# Fitting a nanobody to the loops of a fly phosphatase

A protein surface that mixes aromatic rings with charged side chains poses two problems at once. The rings offer area to bury, but nearby charges are costly to take out of water unless they find new partners. Such a patch, built mostly of loops, lies on low molecular weight phosphotyrosine protein phosphatase 2 (primo-2) from Drosophila melanogaster.

The binder is a 120-residue nanobody, with three variable loops (CDR1, CDR2 and CDR3) on a supporting framework. Every structure and outcome here comes from computational prediction, not measurement.

Target sequence: MGKRSQKSSVLMVCVGNLCRSPIAEAVMRDLVARAGLQGEWHVESAGIEDWHSGHQPDERALNVLARHNIEYNGKARVLAPEDFLEFDYIFAMDLSNLAALRRMAPKGTTAKLLILGNFGLKPDERIIEDPYYDIGEASFEEIYRQCSIACRNFLKQARLKQIM

Starting nanobody: EVQLVESGGGLVQPGGSLTLSCAASGSTFSSYFLAWYRQAPGKKRELVAGITSGGRTRYMDSVKGRFTISRDNAKNSVYLQMNSLRAEDTAVYYCAAHTWSEPYGRLDYWGQGTLVTVSS

Predicted complex (target, then binder):
Amino acid sequence: MGKRSQKSSVLMVCVGNLCRSPIAEAVMRDLVARAGLQGEWHVESAGIEDWHSGHQPDERALNVLARHNIEYNGKARVLAPEDFLEFDYIFAMDLSNLAALRRMAPKGTTAKLLILGNFGLKPDERIIEDPYYDIGEASFEEIYRQCSIACRNFLKQARLKQIM
Amino acid sequence: EVQLVESGGGLVQPGGSLTLSCAASGSTFSSYFLAWYRQAPGKKRELVAGITSGGRTRYMDSVKGRFTISRDNAKNSVYLQMNSLRAEDTAVYYCAAHTWSEPYGRLDYWGQGTLVTVSS
């Protein structure tokens, strides 16, 4: 491999890139900005399925982010093979997402494939559940809470070089 | 344009059974998430059961073991088998299909509802 970028890079992944991973991306990017670390961290999100590429997130996700003073202008994209070589960390929201990432990863993958909720959440909260079929915004607010805890704990651990 | 039409509602005694049907016209929805919702007088509309395009099902807790959702993609139809009915199941039942469309984002189609009354 040639010379690597100075930035640490994070890719948040769920099935459609419309509900969970945009919230996780927005929360992580906001945390990085509040800590003055924009020059050191790159954050994106992507979906396992290509059904909604170019689409804005679910309006419930956008509403929850807006209530927490976070603007999000990203659009859905599908995960690509080069992401596994270009990102340092790829976060799954649930075990189905993680299994899909492992199946899609090409030989030579250098990215760490992790469950986001393993960072700082209690065992019974570590799966960030798919809210797509729920009515209303309560499950999206819970996802925001989970992502806030997990991203904060991940960033702390990464800065102390405690992630293997 | 998708139109959803429910049928199968009616009056039934406690402990009885009904099968609700919902047929779509105007488009195939084999790739859609299909669902049944219900709304009792004075209450919010709530998800009763849902089924993904791949056949994975989800149920509200109070109907687990009593209700079964299924789909027939060849007939563009979704069904709700309701057994061991209780007075608390009295509601208008709505069929719904959920999908995504440019430029509208999440797009929900609703039927007009079918009344289920569980009474002695």

Numbering runs sequentially along each chain and follows no antibody scheme. Each trial mutates the baseline, meaning the best design so far. At first that is the starting nanobody, which the model cannot place reliably on the target.

## Trial 1: S31I, F33A and G105S

The modeled complex suggests that S31I and F33A in CDR1, with G105S in CDR3, leave binding as poor as the baseline's. CDR1 gains a branched hydrophobic group and loses a ring, while CDR3 gives up a flexible glycine. Neither design settles into a dependable position, so there are no contacts to compare. The mutations are dropped.

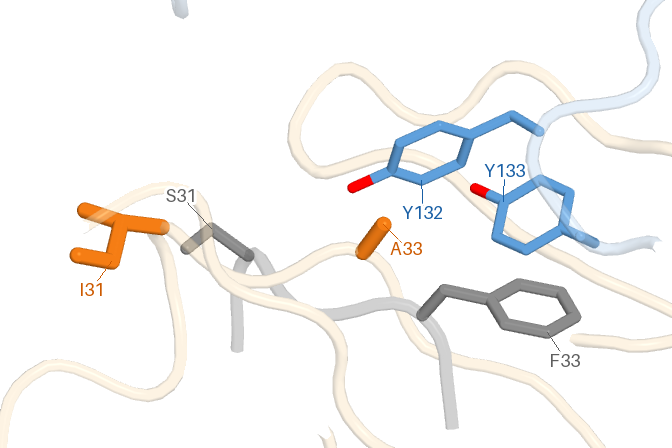
F33A and S31I near target Y132 and Y133, with old side chains in gray, new ones in orange and target residues in blue. In every panel, a dashed line is a polar contact in that particular model; a bond that most other predictions lack is treated as absent in the text.

## Trial 2: F33R and R58K

The predicted interaction of the variant with F33R in CDR1 and R58K in CDR2 stays as weak as the baseline's. One mutation trades a ring for a positive charge, and the other swaps one basic side chain for another. Placement remains uncertain, and neither is kept.

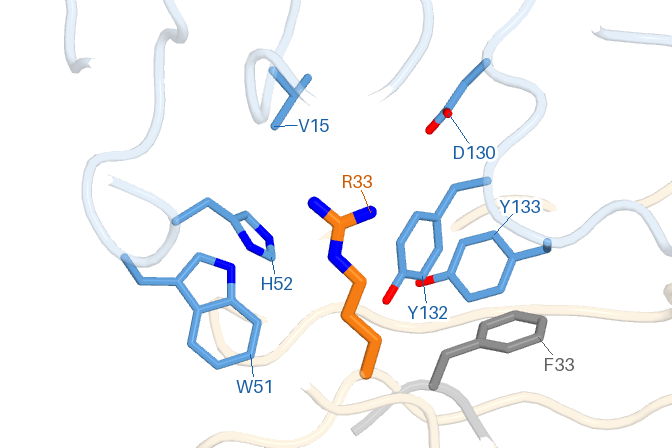
F33R with target V15, W51, H52, D130, Y132 and Y133.

## Trial 3: W100L and S101Y

The CDR3 pair W100L and S101Y neither helps nor hurts computed binding. In effect, it moves aromatic bulk one step along the loop. No trustworthy interface emerges, and the baseline stands.

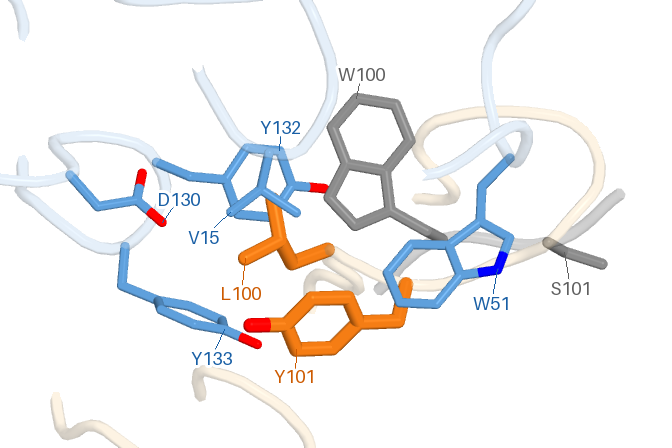
W100L and S101Y near target W51, Y132 and Y133, with the old binder overlaid on the new pose.

## Trial 4: Y32N and F33Y

With Y32N and F33Y in CDR1, the target is predicted to be engaged as poorly as by the baseline. A small amide replaces one ring, and the neighboring ring gains a hydroxyl. This more polar loop still finds no convincing fit and is set aside.

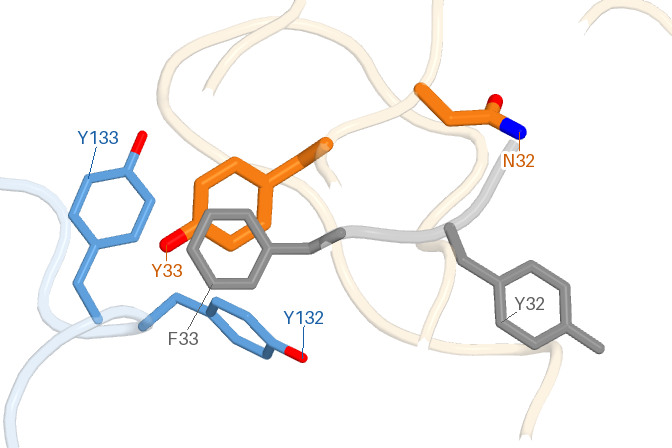
F33Y and Y32N beside target Y132 and Y133.

## Trial 5: F33Y, W100Y and R106D

After F33Y in CDR1 and W100Y and R106D in CDR3, the modeled interface is plausibly just as unstable as before. Two aromatic swaps and a charge reversal leave the nanobody's position unresolved, which says little about any one of them. The starting design remains the baseline.

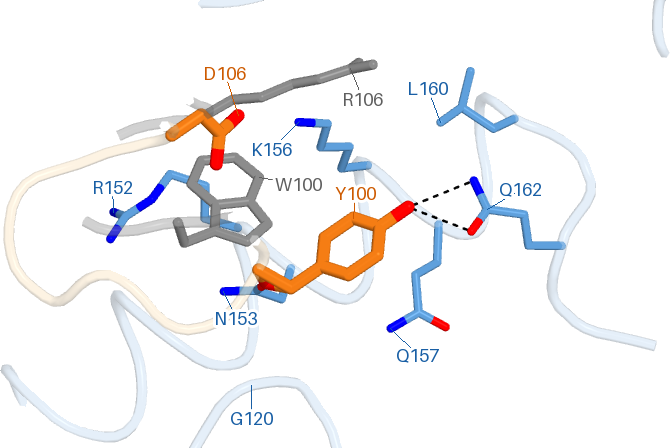
W100Y and R106D near target R152, K156 and Q157, with the old binder overlaid on the new pose.

## Trial 6: S31I, F33S, S53Y, Y104S and L107T

Per the model, combining S31I, F33S, S53Y, Y104S and L107T probably enhances recognition of the target, and by a large margin. The nanobody now has a well-defined position. In CDR1, S33 hydrogen-bonds to target Y132 and rests against both that ring and target Y133. In CDR2, Y53 lies against target W51.

The other new residues make less contact. CDR1's I31 grazes target W51, while in CDR3, S104 brushes target Q56 and E59 and T107 has no lasting partner.

A small residue at binder position 33 may make room for the target's tyrosines while Y53 supplies a second foothold. Shrinking position 33 was not enough in trial 1, however, and no single mutation can take the credit. All five enter the baseline.

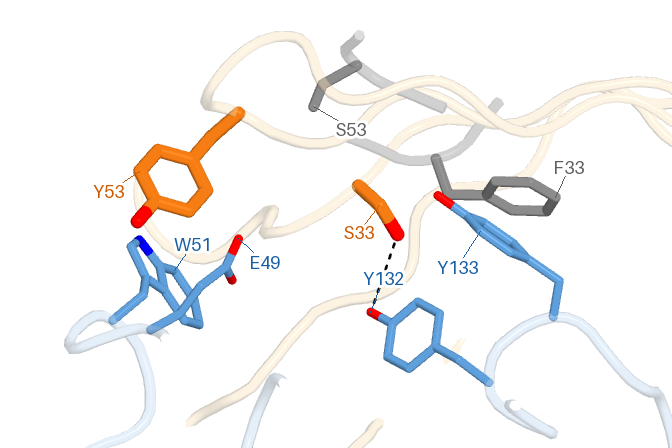
F33S and S53Y with target E49, W51, Y132 and Y133.

## Trial 7: F29S and S33A

The modeled complex suggests that F29S and S33A, both in CDR1, leave binding about unchanged. S29 skims target W51, where F29 had no consistent contact. A33 keeps target Y133 but loses the serine's hydrogen bond and packing with target Y132. Elsewhere, binder W100 gains contact with target Q56.

The serine hydroxyl seems dispensable, although the new contacts could be masking its loss. Neither mutation is adopted.

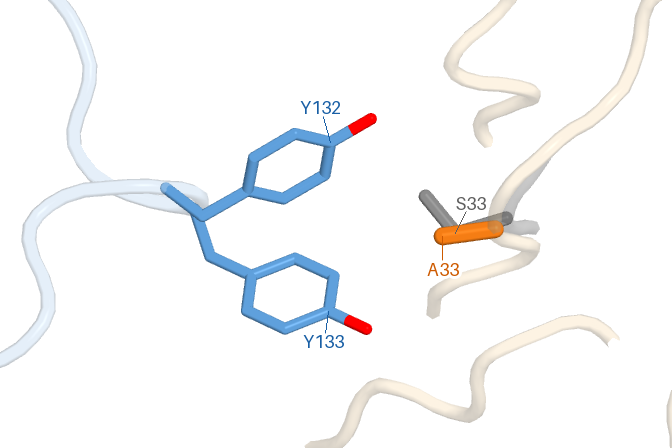
S33A beside target Y132 and Y133.

## Trial 8: S33A, D61K and T107E

The predicted interaction of the S33A, D61K and T107E variant keeps roughly the strength of the baseline. A33 again holds target Y133 and lets go of Y132, while binder R58 gains packing against target D130. Framework position 61 and CDR3 position 107 have no stable target contact before or after, which may be why their charge changes are tolerated. The baseline stays.

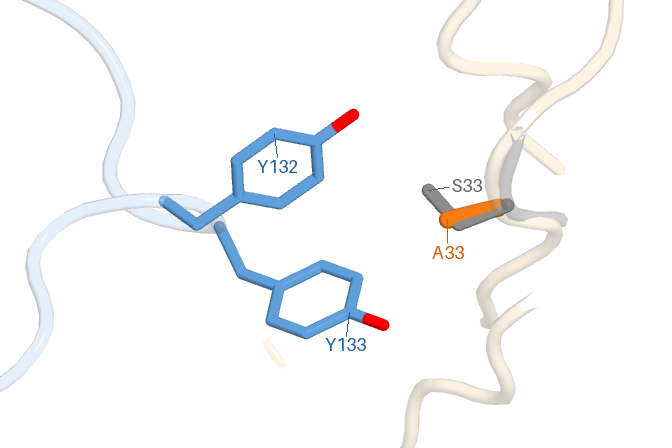
S33A and the target's adjacent tyrosines, Y132 and Y133.

## Trial 9: Y32W

Y32W, a single mutation in CDR1, hurts computed binding. The binder's tyrosine hydrogen-bonds to target E49 and nestles among target W51, H52 and Y132. Tryptophan retains only a glancing touch on W51, and binder S33 also loses its packing against target Y133.

New contacts from binder R58 to target D130, and from binder W100 to the backbone of target Q56, do not make up the difference. The larger ring probably fits this niche badly, and it lacks the hydroxyl that suits a carboxylate partner. Y32 stays.

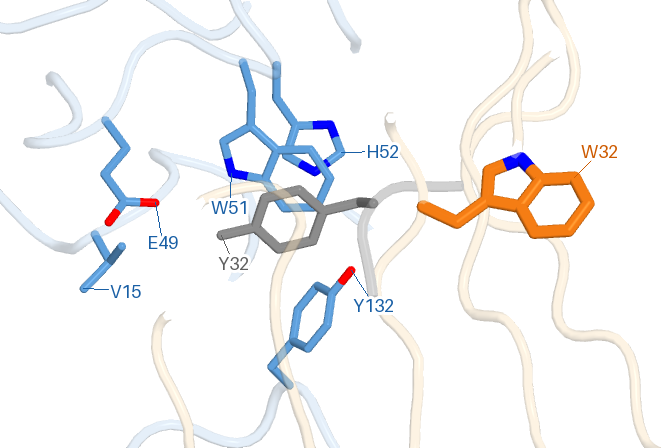
Y32W among target V15, E49, W51, H52 and Y132.

## Trial 10: S30R, S33A and G54S

With S30R and S33A in CDR1 and G54S in CDR2, the target is predicted to be engaged better than by the baseline. R30 leans on target W51, which S30 hardly reached; arginine's long chain and flat tip often pair well with aromatic rings. S54 makes a faint new contact with target E49. As before, A33 keeps only target Y133, and binder R58 gains packing against target D130.

S33A has already appeared in two neutral variants, so the gain may depend on its companions or on the combination. All three carry forward.

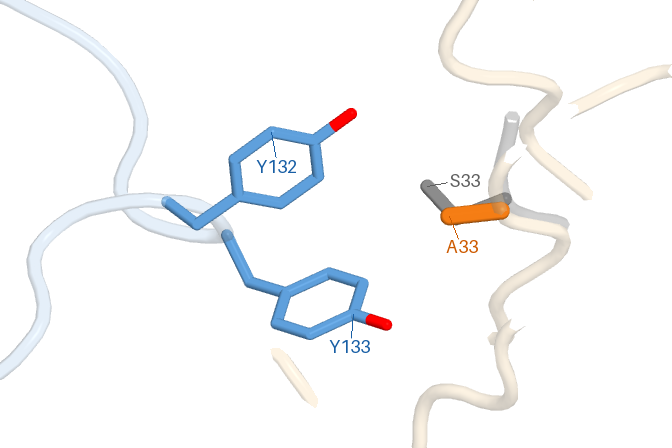
S33A shown with target Y132 and Y133.

## Trial 11: R30S

After the reversal R30S, the modeled interface is plausibly about as stable as before. The contact with target W51 fades to a graze. Binder Y37 loses its packing against target Y133, and binder R58 loses both packing and a salt bridge with target D130, while binder W100 picks up target W51.

The contacts do not readily explain so even a result. It suggests that arginine is not essential to the previous gain, leaving G54S, perhaps together with S33A, as a candidate. With no improvement from the reversal, the baseline keeps R30.

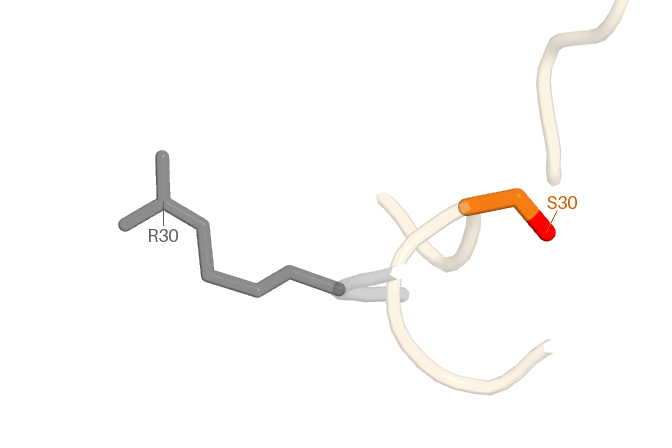
R30S, with the old binder overlaid on the new pose and no target residue near enough to draw.

## Trial 12: R56S and W100Y

Per the model, R56S in CDR2 with W100Y in CDR3 probably enhances recognition of the target. S56 gives up the arginine's salt bridge to target E49 and finds no replacement. Where W100 lay against target L18, H52, H55 and D58, Y100 sits against target H55 and Q56 and hydrogen-bonds to the Q56 backbone.

The smaller ring may suit this polar loop better, and exposed salt bridges often contribute little because water competes for both charges. The mutations are not tested separately here, so either could drive the gain. Both join the baseline.

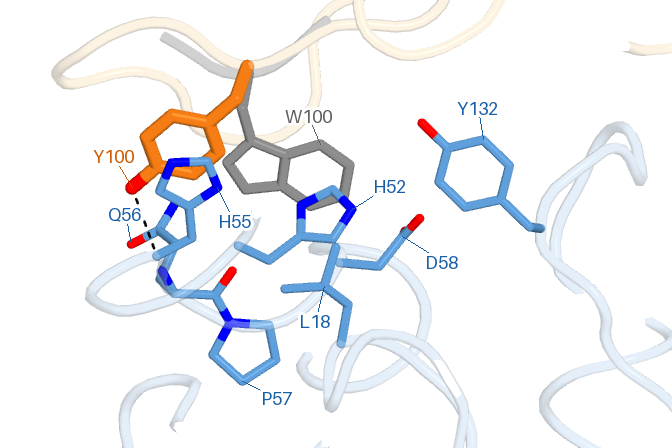
W100Y with target L18, H52, H55, Q56 and D58.

## Trial 13: A35K and G50Y

The modeled complex suggests that A35K in CDR1 with G50Y in CDR2 greatly loosens binding. In the baseline, A35 sits against target Y133 and G50 just reaches it. With both enlarged, the nanobody can no longer be placed reliably. The new side chains probably fill the space that the target's ring needs, and lysine may also bring a charge into a buried spot. Both are discarded.

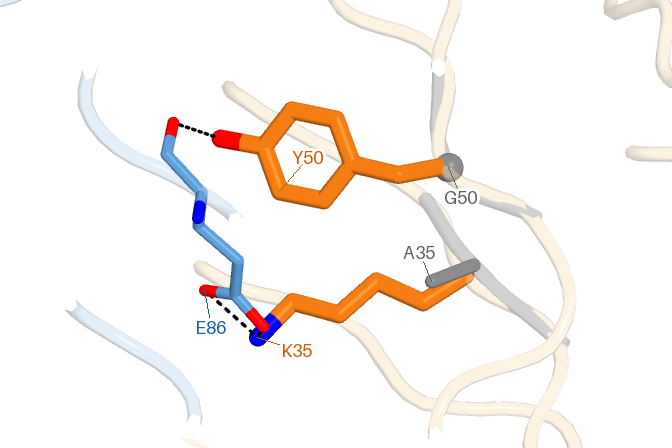
A35K and G50Y with target E86, the old binder overlaid on the new pose.

## Trial 14: A35Y and R58H

The predicted interaction of the A35Y and R58H variant is far weaker than the baseline's. Both original residues touch target Y133, and CDR2's R58 also hydrogen-bonds to the backbone of target D130. The variant has no dependable binding position. Tyrosine may crowd the target's ring, and histidine may be too short to replace arginine.

Enlarging A35 is common to this trial and the previous one, which makes it a suspect, though it is never changed alone. The baseline holds.

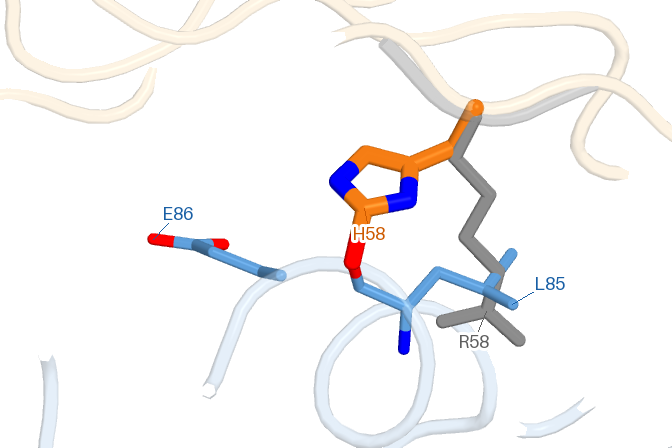
R58H with target L85 and E86, the old binder overlaid on the new pose.

## The resulting design

The best design is the one from trial 12, predicted to bind far better than the start. It carries S30R, S31I, F33A, S53Y, G54S, R56S, W100Y, Y104S and L107T.

Final sequence: EVQLVESGGGLVQPGGSLTLSCAASGSTFRIYALAWYRQAPGKKRELVAGITYSGSTRYMDSVKGRFTISRDNAKNSVYLQMNSLRAEDTAVYYCAAHTYSEPSGRTDYWGQGTLVTVSS

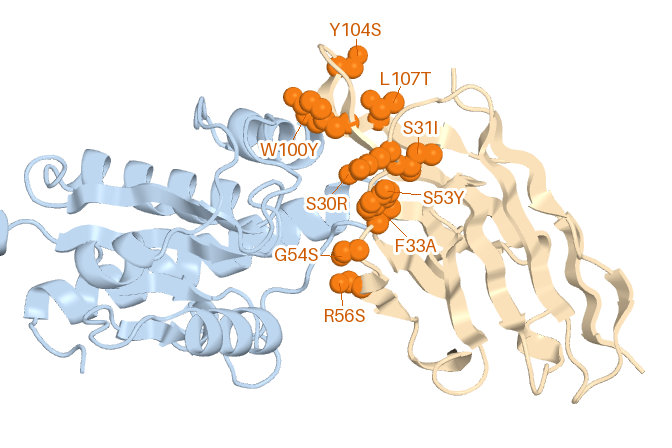
The whole final complex, with the target in pale blue, the binder in pale orange and side chains that differ from the start as orange spheres.

## What this target wants from a binder

The predictions favor room for target Y133. Small binder residues A33, A35 and G50 border that ring, while Y37, L47, R58 and H98 close around it and the I51 backbone offers a hydrogen bond. Nearby, framework residues Y37, R45 and W110 cover target I135.

They also favor tyrosines on the binder's loops. Y32 has the most direct support, joining a hydrogen bond to target E49 with packing against target W51, H52 and Y132. Y53 meets target W51 and Y100 meets target H55 and Q56, though each arrived with other mutations. Binder position 30 accepts either arginine or serine.

Long basic side chains supply polar links, from binder R58 to the backbone of target D130 and from binder R106 to target D58. R106 also sits near the like charge of target R60, and neither binder arginine is tested alone. Not every salt bridge needs saving, since predicted binding improves in a variant that loses the one from binder R56.

The changes to avoid, by these predictions, are tryptophan at binder position 32 and combinations that put bulk at position 35 while enlarging G50 or shortening R58, all around the space that target Y133 occupies.